Designing a minibinder for a Nitrospira PEP-CTERM protein

How does a small helical protein grip a surface made mostly of loops, where oily leucine and isoleucine side chains lie among hydroxyl groups and backbone amides? Covering nonpolar groups generally helps proteins associate, but a polar group that loses its water needs a new partner. This is the problem posed by the target, a PEP-CTERM protein-sorting domain-containing protein from an unclassified Nitrospira.

Target sequence: MKSGAWMGIAVAVLGMTLASTSAHALSVTPADADWTSNSLLATPGSITGIAGLTHEYTRIILLSDTGPFSSSYSTTFPANGAEFTLTYGSGPSIGCPVCVLVVRGGIVNPSQYLFDLGSWNGTETISGSGFWLPAGALNLPRVTSISIYQADPVAAPEPASLLLLGAGLAGLGILKRKANKV

Starting binder, 91 residues: GNEELEKKAIDLFERAVNARKGQDEEAMLAIIDESQRVFPEPVDPDIVRAVIKKYKEKFKDLSKKTWAEVLKVLFPAQDPKEIEKIVDEEL

Structure prediction before any mutation:
Amino acid sequence: MKSGAWMGIAVAVLGMTLASTSAHALSVTPADADWTSNSLLATPGSITGIAGLTHEYTRIILLSDTGPFSSSYSTTFPANGAEFTLTYGSGPSIGCPVCVLVVRGGIVNPSQYLFDLGSWNGTETISGSGFWLPAGALNLPRVTSISIYQADPVAAPEPASLLLLGAGLAGLGILKRKANKV
Amino acid sequence: GNEELEKKAIDLFERAVNARKGQDEEAMLAIIDESQRVFPEPVDPDIVRAVIKKYKEKFKDLSKKTWAEVLKVLFPAQDPKEIEKIVDEEL
Repeated sequence: MKSGAWMGIAVAVLGMTLASTSAHALSVTPADADWTSNSLLATPGSITGIAGLTHEYTRIILLSDTGPFSSSYSTTFPANGAEFTLTYGSGPSIGCPVCVLVVRGGIVNPSQYLFDLGSWNGTETISGSGFWLPAGALNLPRVTSISIYQADPVAAPEPASLLLLGAGLAGLGILKRKANKV
Repeated sequence: GNEELEKKAIDLFERAVNARKGQDEEAMLAIIDESQRVFPEPVDPDIVRAVIKKYKEKFKDLSKKTWAEVLKVLFPAQDPKEIEKIVDEEL
């Protein structure tokens, strides 16, 4: 009953903990919301206080997906009205760490639930449940839209700006000087 | 009464179809918000039939599935199976 048996147990425990940390799916409920609004038209920036939030993806019931990432994601709205499922299909994914999920319903309080998506990798399915359940409302409000907003990267050079700077100053200028050197 | 509710339903349906065709997000959100406010309870099924009868010819290119989907959104408290049945009967 020596250190060999204890090492085996420790390895098994470490293996189990690593496996459990990698198995998380992203699920949200009203209780998980980081922000809410009683105004259906209030903007994500005004609600969260996060500057530079830009629209990346929207699905409104009955409409097509919209936004720069509209070809990468899809959203379903079950008939029960309390749920949605946002799924990554293929193509470019939204880069967090500064992302906000917006769940809109209608003329109820709150009208919007907002979630910090800092832990979302951009390809995990997001499942929502428990929104505007009948026990808390007299009307039959429902999830009507899903949006994702992202804060733009800090004013870093755009690819075109990087190309102009690199090619013009370092590349082309260096090549001209190399040719003159001989 | 029913006449006032029919007028609102008729107006909302045409606006919803047009917003869907144009992919007008702001218009669609406003229409959904208004529908939830105007029709918070099940309506007389004859109101749903009146919308179909009004627009059957104008929007004959819409599939029965699209008709049912739009009507389910405009009448959120209505039994979805009742809406599907009405669509099948009238279209």

All structures and outcomes here are a model's predictions, plausible but untested by experiment.

At the start, the binder's second helix supplies Glu25, Met28, Leu29, Ile32 and Asp33 to the interface. Its Arg20 and Gln23 lie against target Leu63, its Val70 and Val73 meet target Leu62, and its Ala77 reaches target Leu140. Each round edits the working design, meaning the best binder so far, and is judged against it.

What happens with Q23L+L29D, in the loop before helix 2 and in the helix itself? Predicted binding is far weaker, and the pair is dropped. Binder Gln23 had rested on target Leu63 and Ser64, hydrogen bonding to the serine's side chain and backbone, while binder Leu29 covered target Ile60. The variant cannot be placed reliably. Leucine's side chain cannot form those bonds, and aspartate brings charge to an oily spot, so either edit could be responsible.

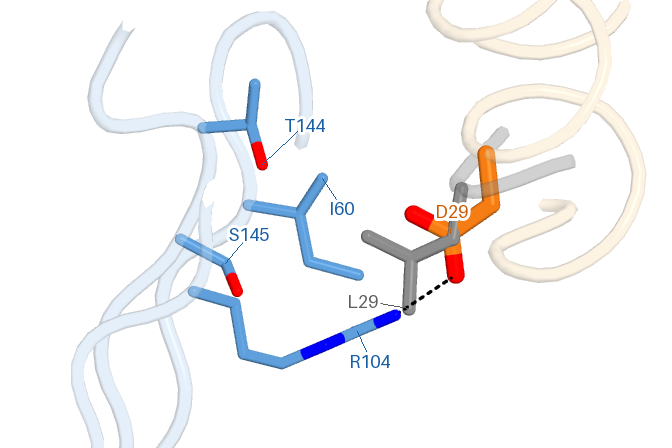
The L29D edit, with the old side chain in gray, the new one in orange, and target Ile60, Arg104, Thr144 and Ser145 in blue. Here and below, any dashes link polar atoms that lie close in one sampled model; the discussion ignores those that don't recur across predictions.

How does Q23H fare in that same loop? Predicted binding is about the same, so glutamine stays. Histidine still meets target Leu63 and hydrogen bonds to Ser64, and it reaches Thr66, but the bond to the serine's backbone is gone. Elsewhere, binder Gln36 gains target Pro141 while binder Ala77 leaves target Leu140. These gains and losses may cancel.

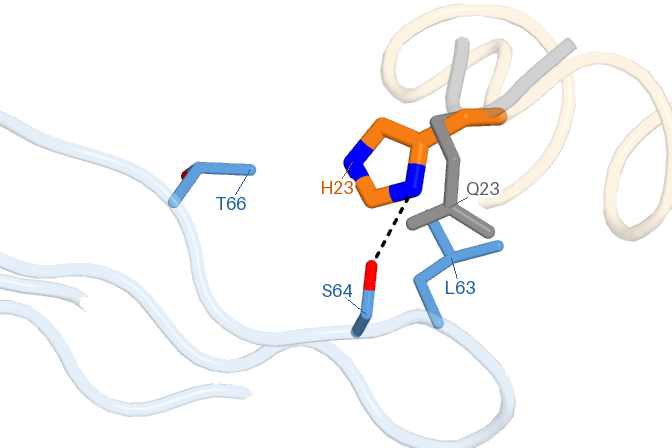
Q23H beside target Leu63, Ser64 and Thr66.

What does M28L do in helix 2? The calculation disfavors it, and methionine is retained. Binder Met28 had nestled against target Leu62 and Leu63, and the variant has no dependable bound arrangement. Both side chains are nonpolar, which suggests that shape matters: a flexible, unbranched methionine may fit where a forked leucine cannot.

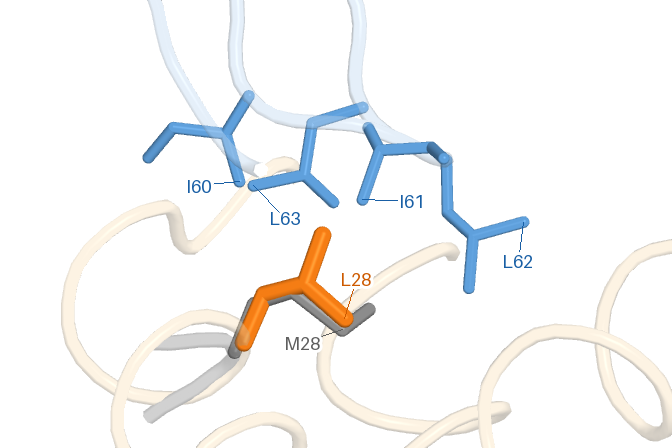
M28L, with the variant laid onto the earlier design's pose, near target Ile60, Ile61, Leu62 and Leu63.

What follows from R20E+L29A, in helices 1 and 2? Predicted binding is weaker, and neither edit is kept. Binder Arg20 had leaned on target Leu63, and binder Leu29 on target Ile60; the model is unsure where the variant sits. Both replacements offer less hydrocarbon to these nonpolar partners, and one also reverses a charge, but their effects cannot be separated.

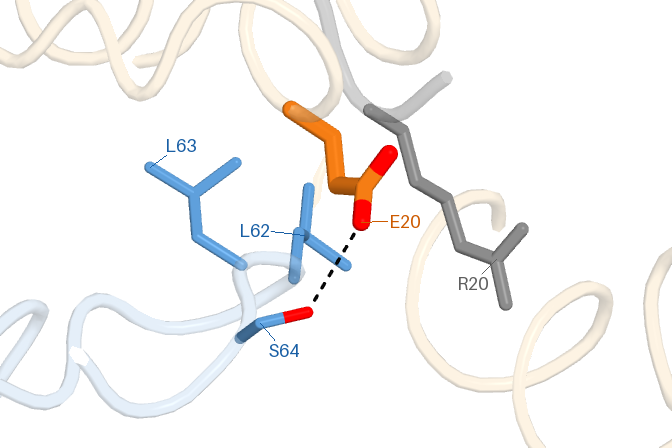
R20E with target Leu62, Leu63 and Ser64.

How does the design respond to E25Q, early in helix 2? Predicted binding is stronger, and the edit enters the working design. Glutamine lies against target Ile60 and Leu63 and hydrogen bonds to Thr66, just as glutamate did, so the contacts do not explain the gain. One inference is that a neutral amide costs less than a carboxylate to pull out of water beside oily residues.

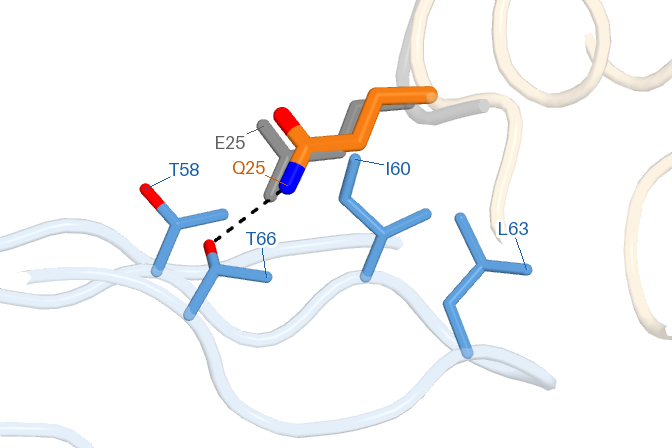
E25Q among target Thr58, Ile60, Leu63 and Thr66.

What about A19E+E41K, in helix 1 and the loop after helix 2? The prediction hardly moves, and the pair is set aside. Binder position 19 only grazes target Leu63 with either side chain, and binder position 41 has no lasting target contact before or after. The altered charges probably remain in water.

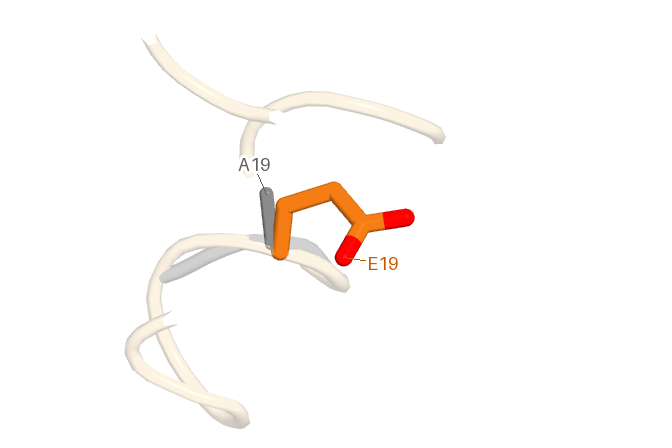
A19E, with the old binder laid onto the new pose and no target residue close enough to draw.

What is the effect of Q23S, back in the loop before helix 2? It is disfavored by the calculation, so Gln23 remains. Serine merely brushes target Leu63 and loses the packing and hydrogen bonds with target Ser64. Since the larger histidine is tolerated, this position seems to need reach as well as polarity.

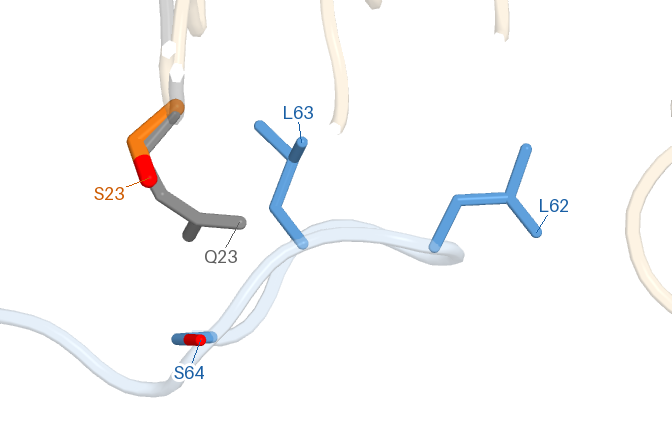
Q23S next to target Leu62, Leu63 and Ser64.

Where does Q23T+R37W lead, pairing that loop with a site late in helix 2? Predicted binding is much weaker, and both edits are discarded. Binder Gln23 had bonded to target Ser64 and binder Arg37 had lain against target Ile107, but no trustworthy placement emerges for the variant. Threonine may be too short, as serine appears to be, though the bulky tryptophan could also contribute.

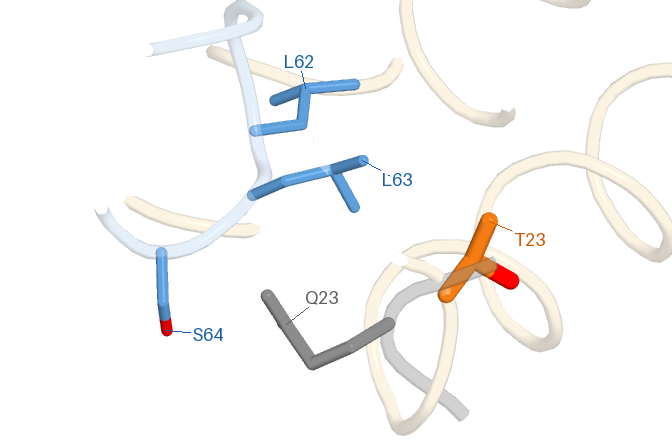
Q23T, with the variant laid onto the earlier design's pose, near target Leu62, Leu63 and Ser64.

What comes of V70I+K72I, both in helix 4? The calculation favors the pair, which joins E25Q in the working design. Binder position 70 stays against target Leu62, position 72 still only skims target Ala79 and Arg142, and binder Pro42 picks up target Leu138. A larger side chain may cover Leu62 better, or removing a lysine near the target's arginine may ease repulsion. Neither edit can be credited alone.

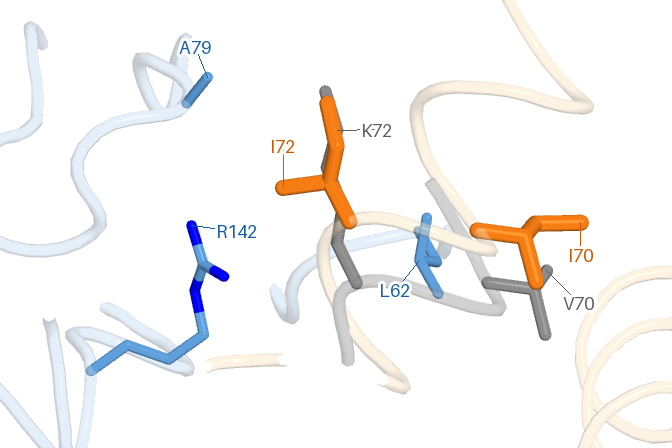
V70I+K72I with target Leu62, Ala79 and Arg142.

How does P40E+E69Q compare, in the loop after helix 2 and in helix 4? Predicted binding is essentially unchanged, and the working design stands. Binder position 40 trades a glancing contact with target Leu140 for equally faint ones with Leu138 and Asn139. Binder position 69 stays at the fringe of target Leu62. Both seem too loosely engaged for these swaps to matter.

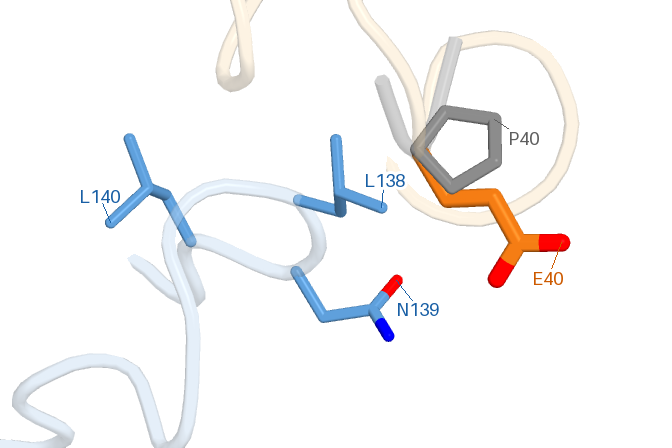
P40E near target Leu138, Asn139 and Leu140.

What results from D33Y+P40G, in helix 2 and the following loop? Predicted binding is stronger, and both edits are carried forward. Binder Asp33 by now has only marginal contact with target Leu40, Gly106 and Ile107, whereas tyrosine settles against them. Binder Gln36 also gains a hydrogen bond to the backbone of target Gly105, although binder Pro42 loses target Leu138. Glycine, like proline before it, scarcely reaches target Leu140. The aromatic ring plausibly suits this nonpolar patch, but a more flexible loop may help too.

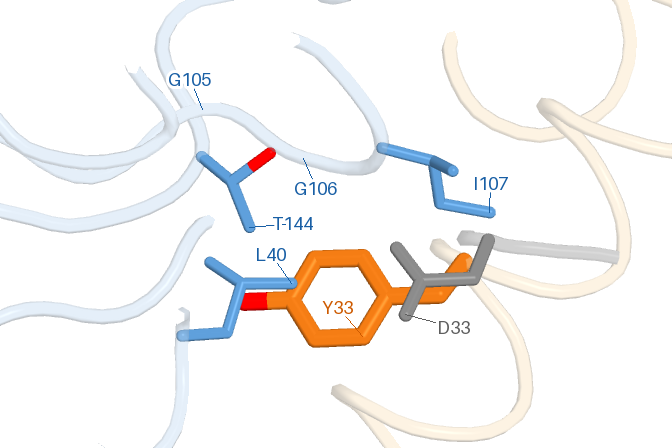
D33Y with target Leu40, Gly105, Gly106, Ile107 and Thr144.

What does the calculation make of A19F+Q25M, in helices 1 and 2? It disfavors them, and they are left behind. Even as phenylalanine, binder position 19 hardly meets target Leu63. Methionine preserves glutamine's packing against target Ile60 and Leu63 but lacks its hydrogen bond to Thr66. That loss is the likeliest cause, although the phenylalanine cannot be excluded.

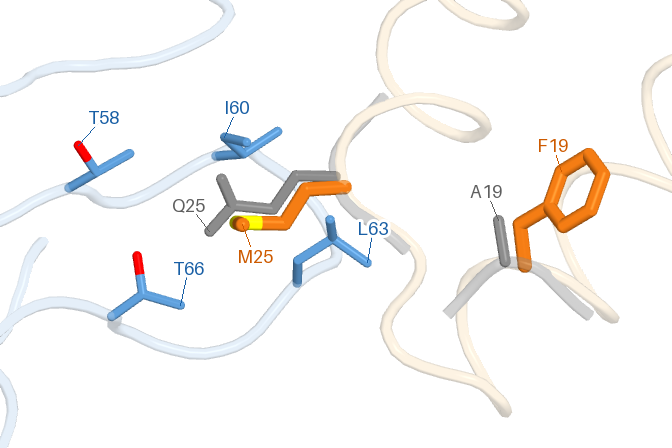
A19F+Q25M with target Thr58, Ile60, Leu63 and Thr66.

How does I70M play out in helix 4? Predicted binding holds about level, so isoleucine stays. Either side chain rests on target Leu62, suggesting that this contact accepts more than one nonpolar shape.

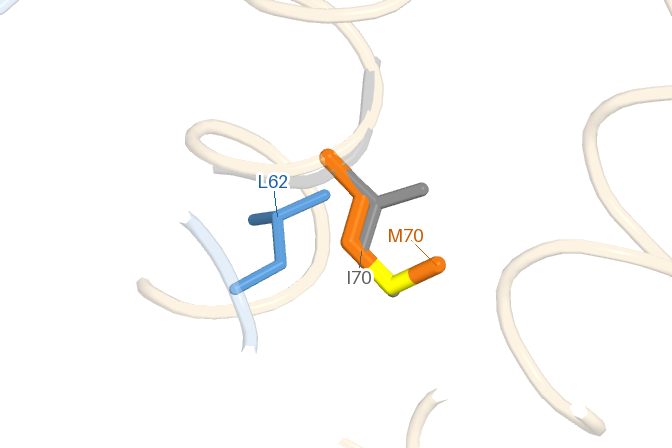
I70M beside target Leu62.

What happens when helix 2 takes L29G+Q36S? The pair is heavily disfavored by the calculation and is not adopted. The binder shifts on the target. Its position 29 leaves target Ile60 and only flicks past Leu165, Gly168 and Leu169. Binder Gln36 had touched target Pro141 and hydrogen bonded to the backbone of Gly105 and Ile107, whereas serine sits against target Leu140. Binder Tyr33 also loses target Leu40 and Gly106. Glycine removes a nonpolar anchor and may loosen the helix, while serine probably cannot span the gap to the backbone.

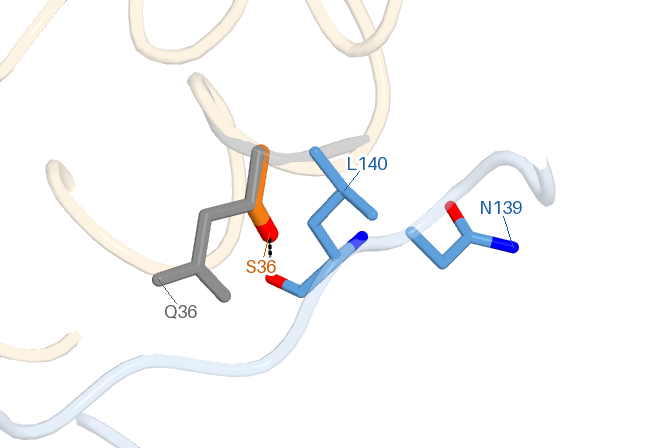
Q36S, with the old binder laid onto the new pose, near target Asn139 and Leu140.

What does Y33E do by itself in helix 2? Predicted binding is weaker, and tyrosine keeps its place. Glutamate still contacts target Leu40 and Ile107 but no longer covers Gly106. This single edit supports the idea that a broad, neutral ring suits the patch better than an acid, perhaps because glycine leaves a flat stretch of backbone exposed.

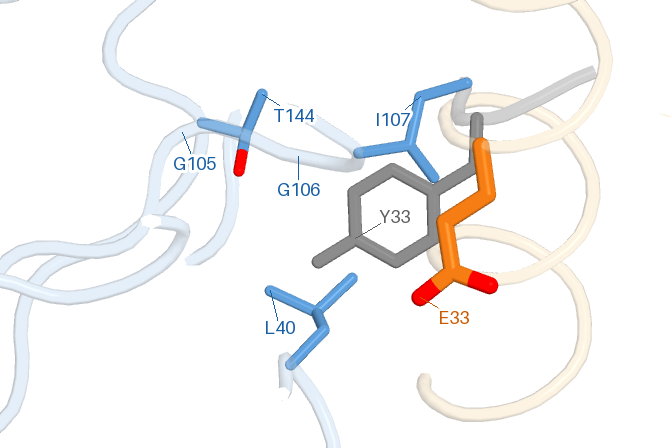
Y33E among target Leu40, Gly105, Gly106, Ile107 and Thr144.

How does Q25E+Y33D fare, restoring the starting residues at these helix 2 sites? The calculation disfavors it, leaving the working design unchanged. Binder position 25 keeps its contacts with target Ile60, Leu63 and Thr66. Aspartate holds target Ile107 but loses Leu40 and Gly106, and binder Gln36 parts from target Pro141. The result agrees with the single edits, in which an acid is the poorer choice at each position.

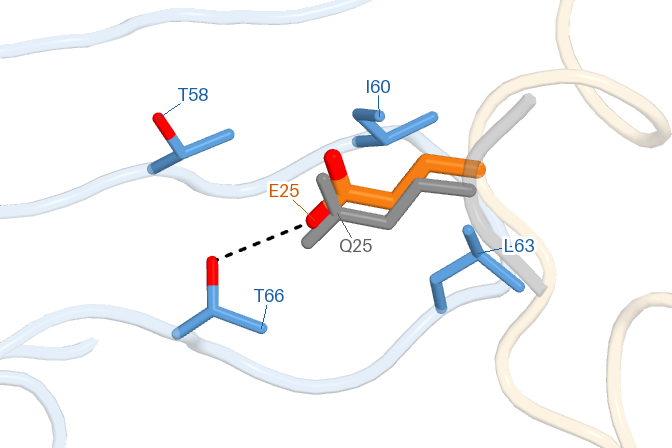
Q25E beside target Thr58, Ile60, Leu63 and Thr66.

The best design overall carries E25Q+D33Y+P40G+V70I+K72I. Its predicted binding is far stronger than that of the starting binder, and its interface is modelled with confidence.

Final sequence: GNEELEKKAIDLFERAVNARKGQDQEAMLAIIYESQRVFGEPVDPDIVRAVIKKYKEKFKDLSKKTWAEILIVLFPAQDPKEIEKIVDEEL

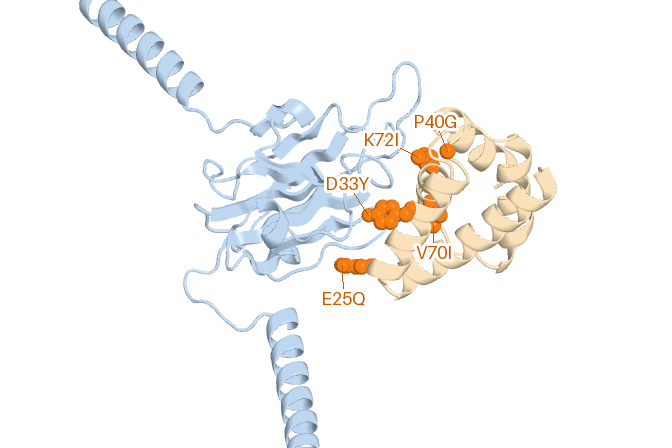
The whole final complex, with the target in pale blue, the binder in pale orange, and side chains that differ from the start as orange spheres.

Against this target, the predictions favor a nonpolar center flanked by neutral hydrogen bonding groups. Binder Met28, Leu29, Ile70 and Val73 cover the target stretch from Ile60 to Leu63, and binder Ile32 meets target Thr144. Methionine is preferred to leucine at 28, while either isoleucine or methionine serves at 70. A tyrosine at binder position 33 is favored for covering target Leu40, Gly106 and Ile107. In the final model, binder Ile72 and Pro80 also rest on target Ala79, and binder Pro76 on target Leu140.

The favored polar side chains are long and uncharged: binder Gln23 for target Ser64, Gln25 for target Thr66, and Gln36 for the target backbone at Gly105 and Ile107. The predictions argue against acids at binder positions 25 and 33 and against a short side chain at 23. On the evidence of paired edits only, they also discourage replacing Leu29 with something small or charged, shortening Gln36, or making position 23 or 25 purely nonpolar.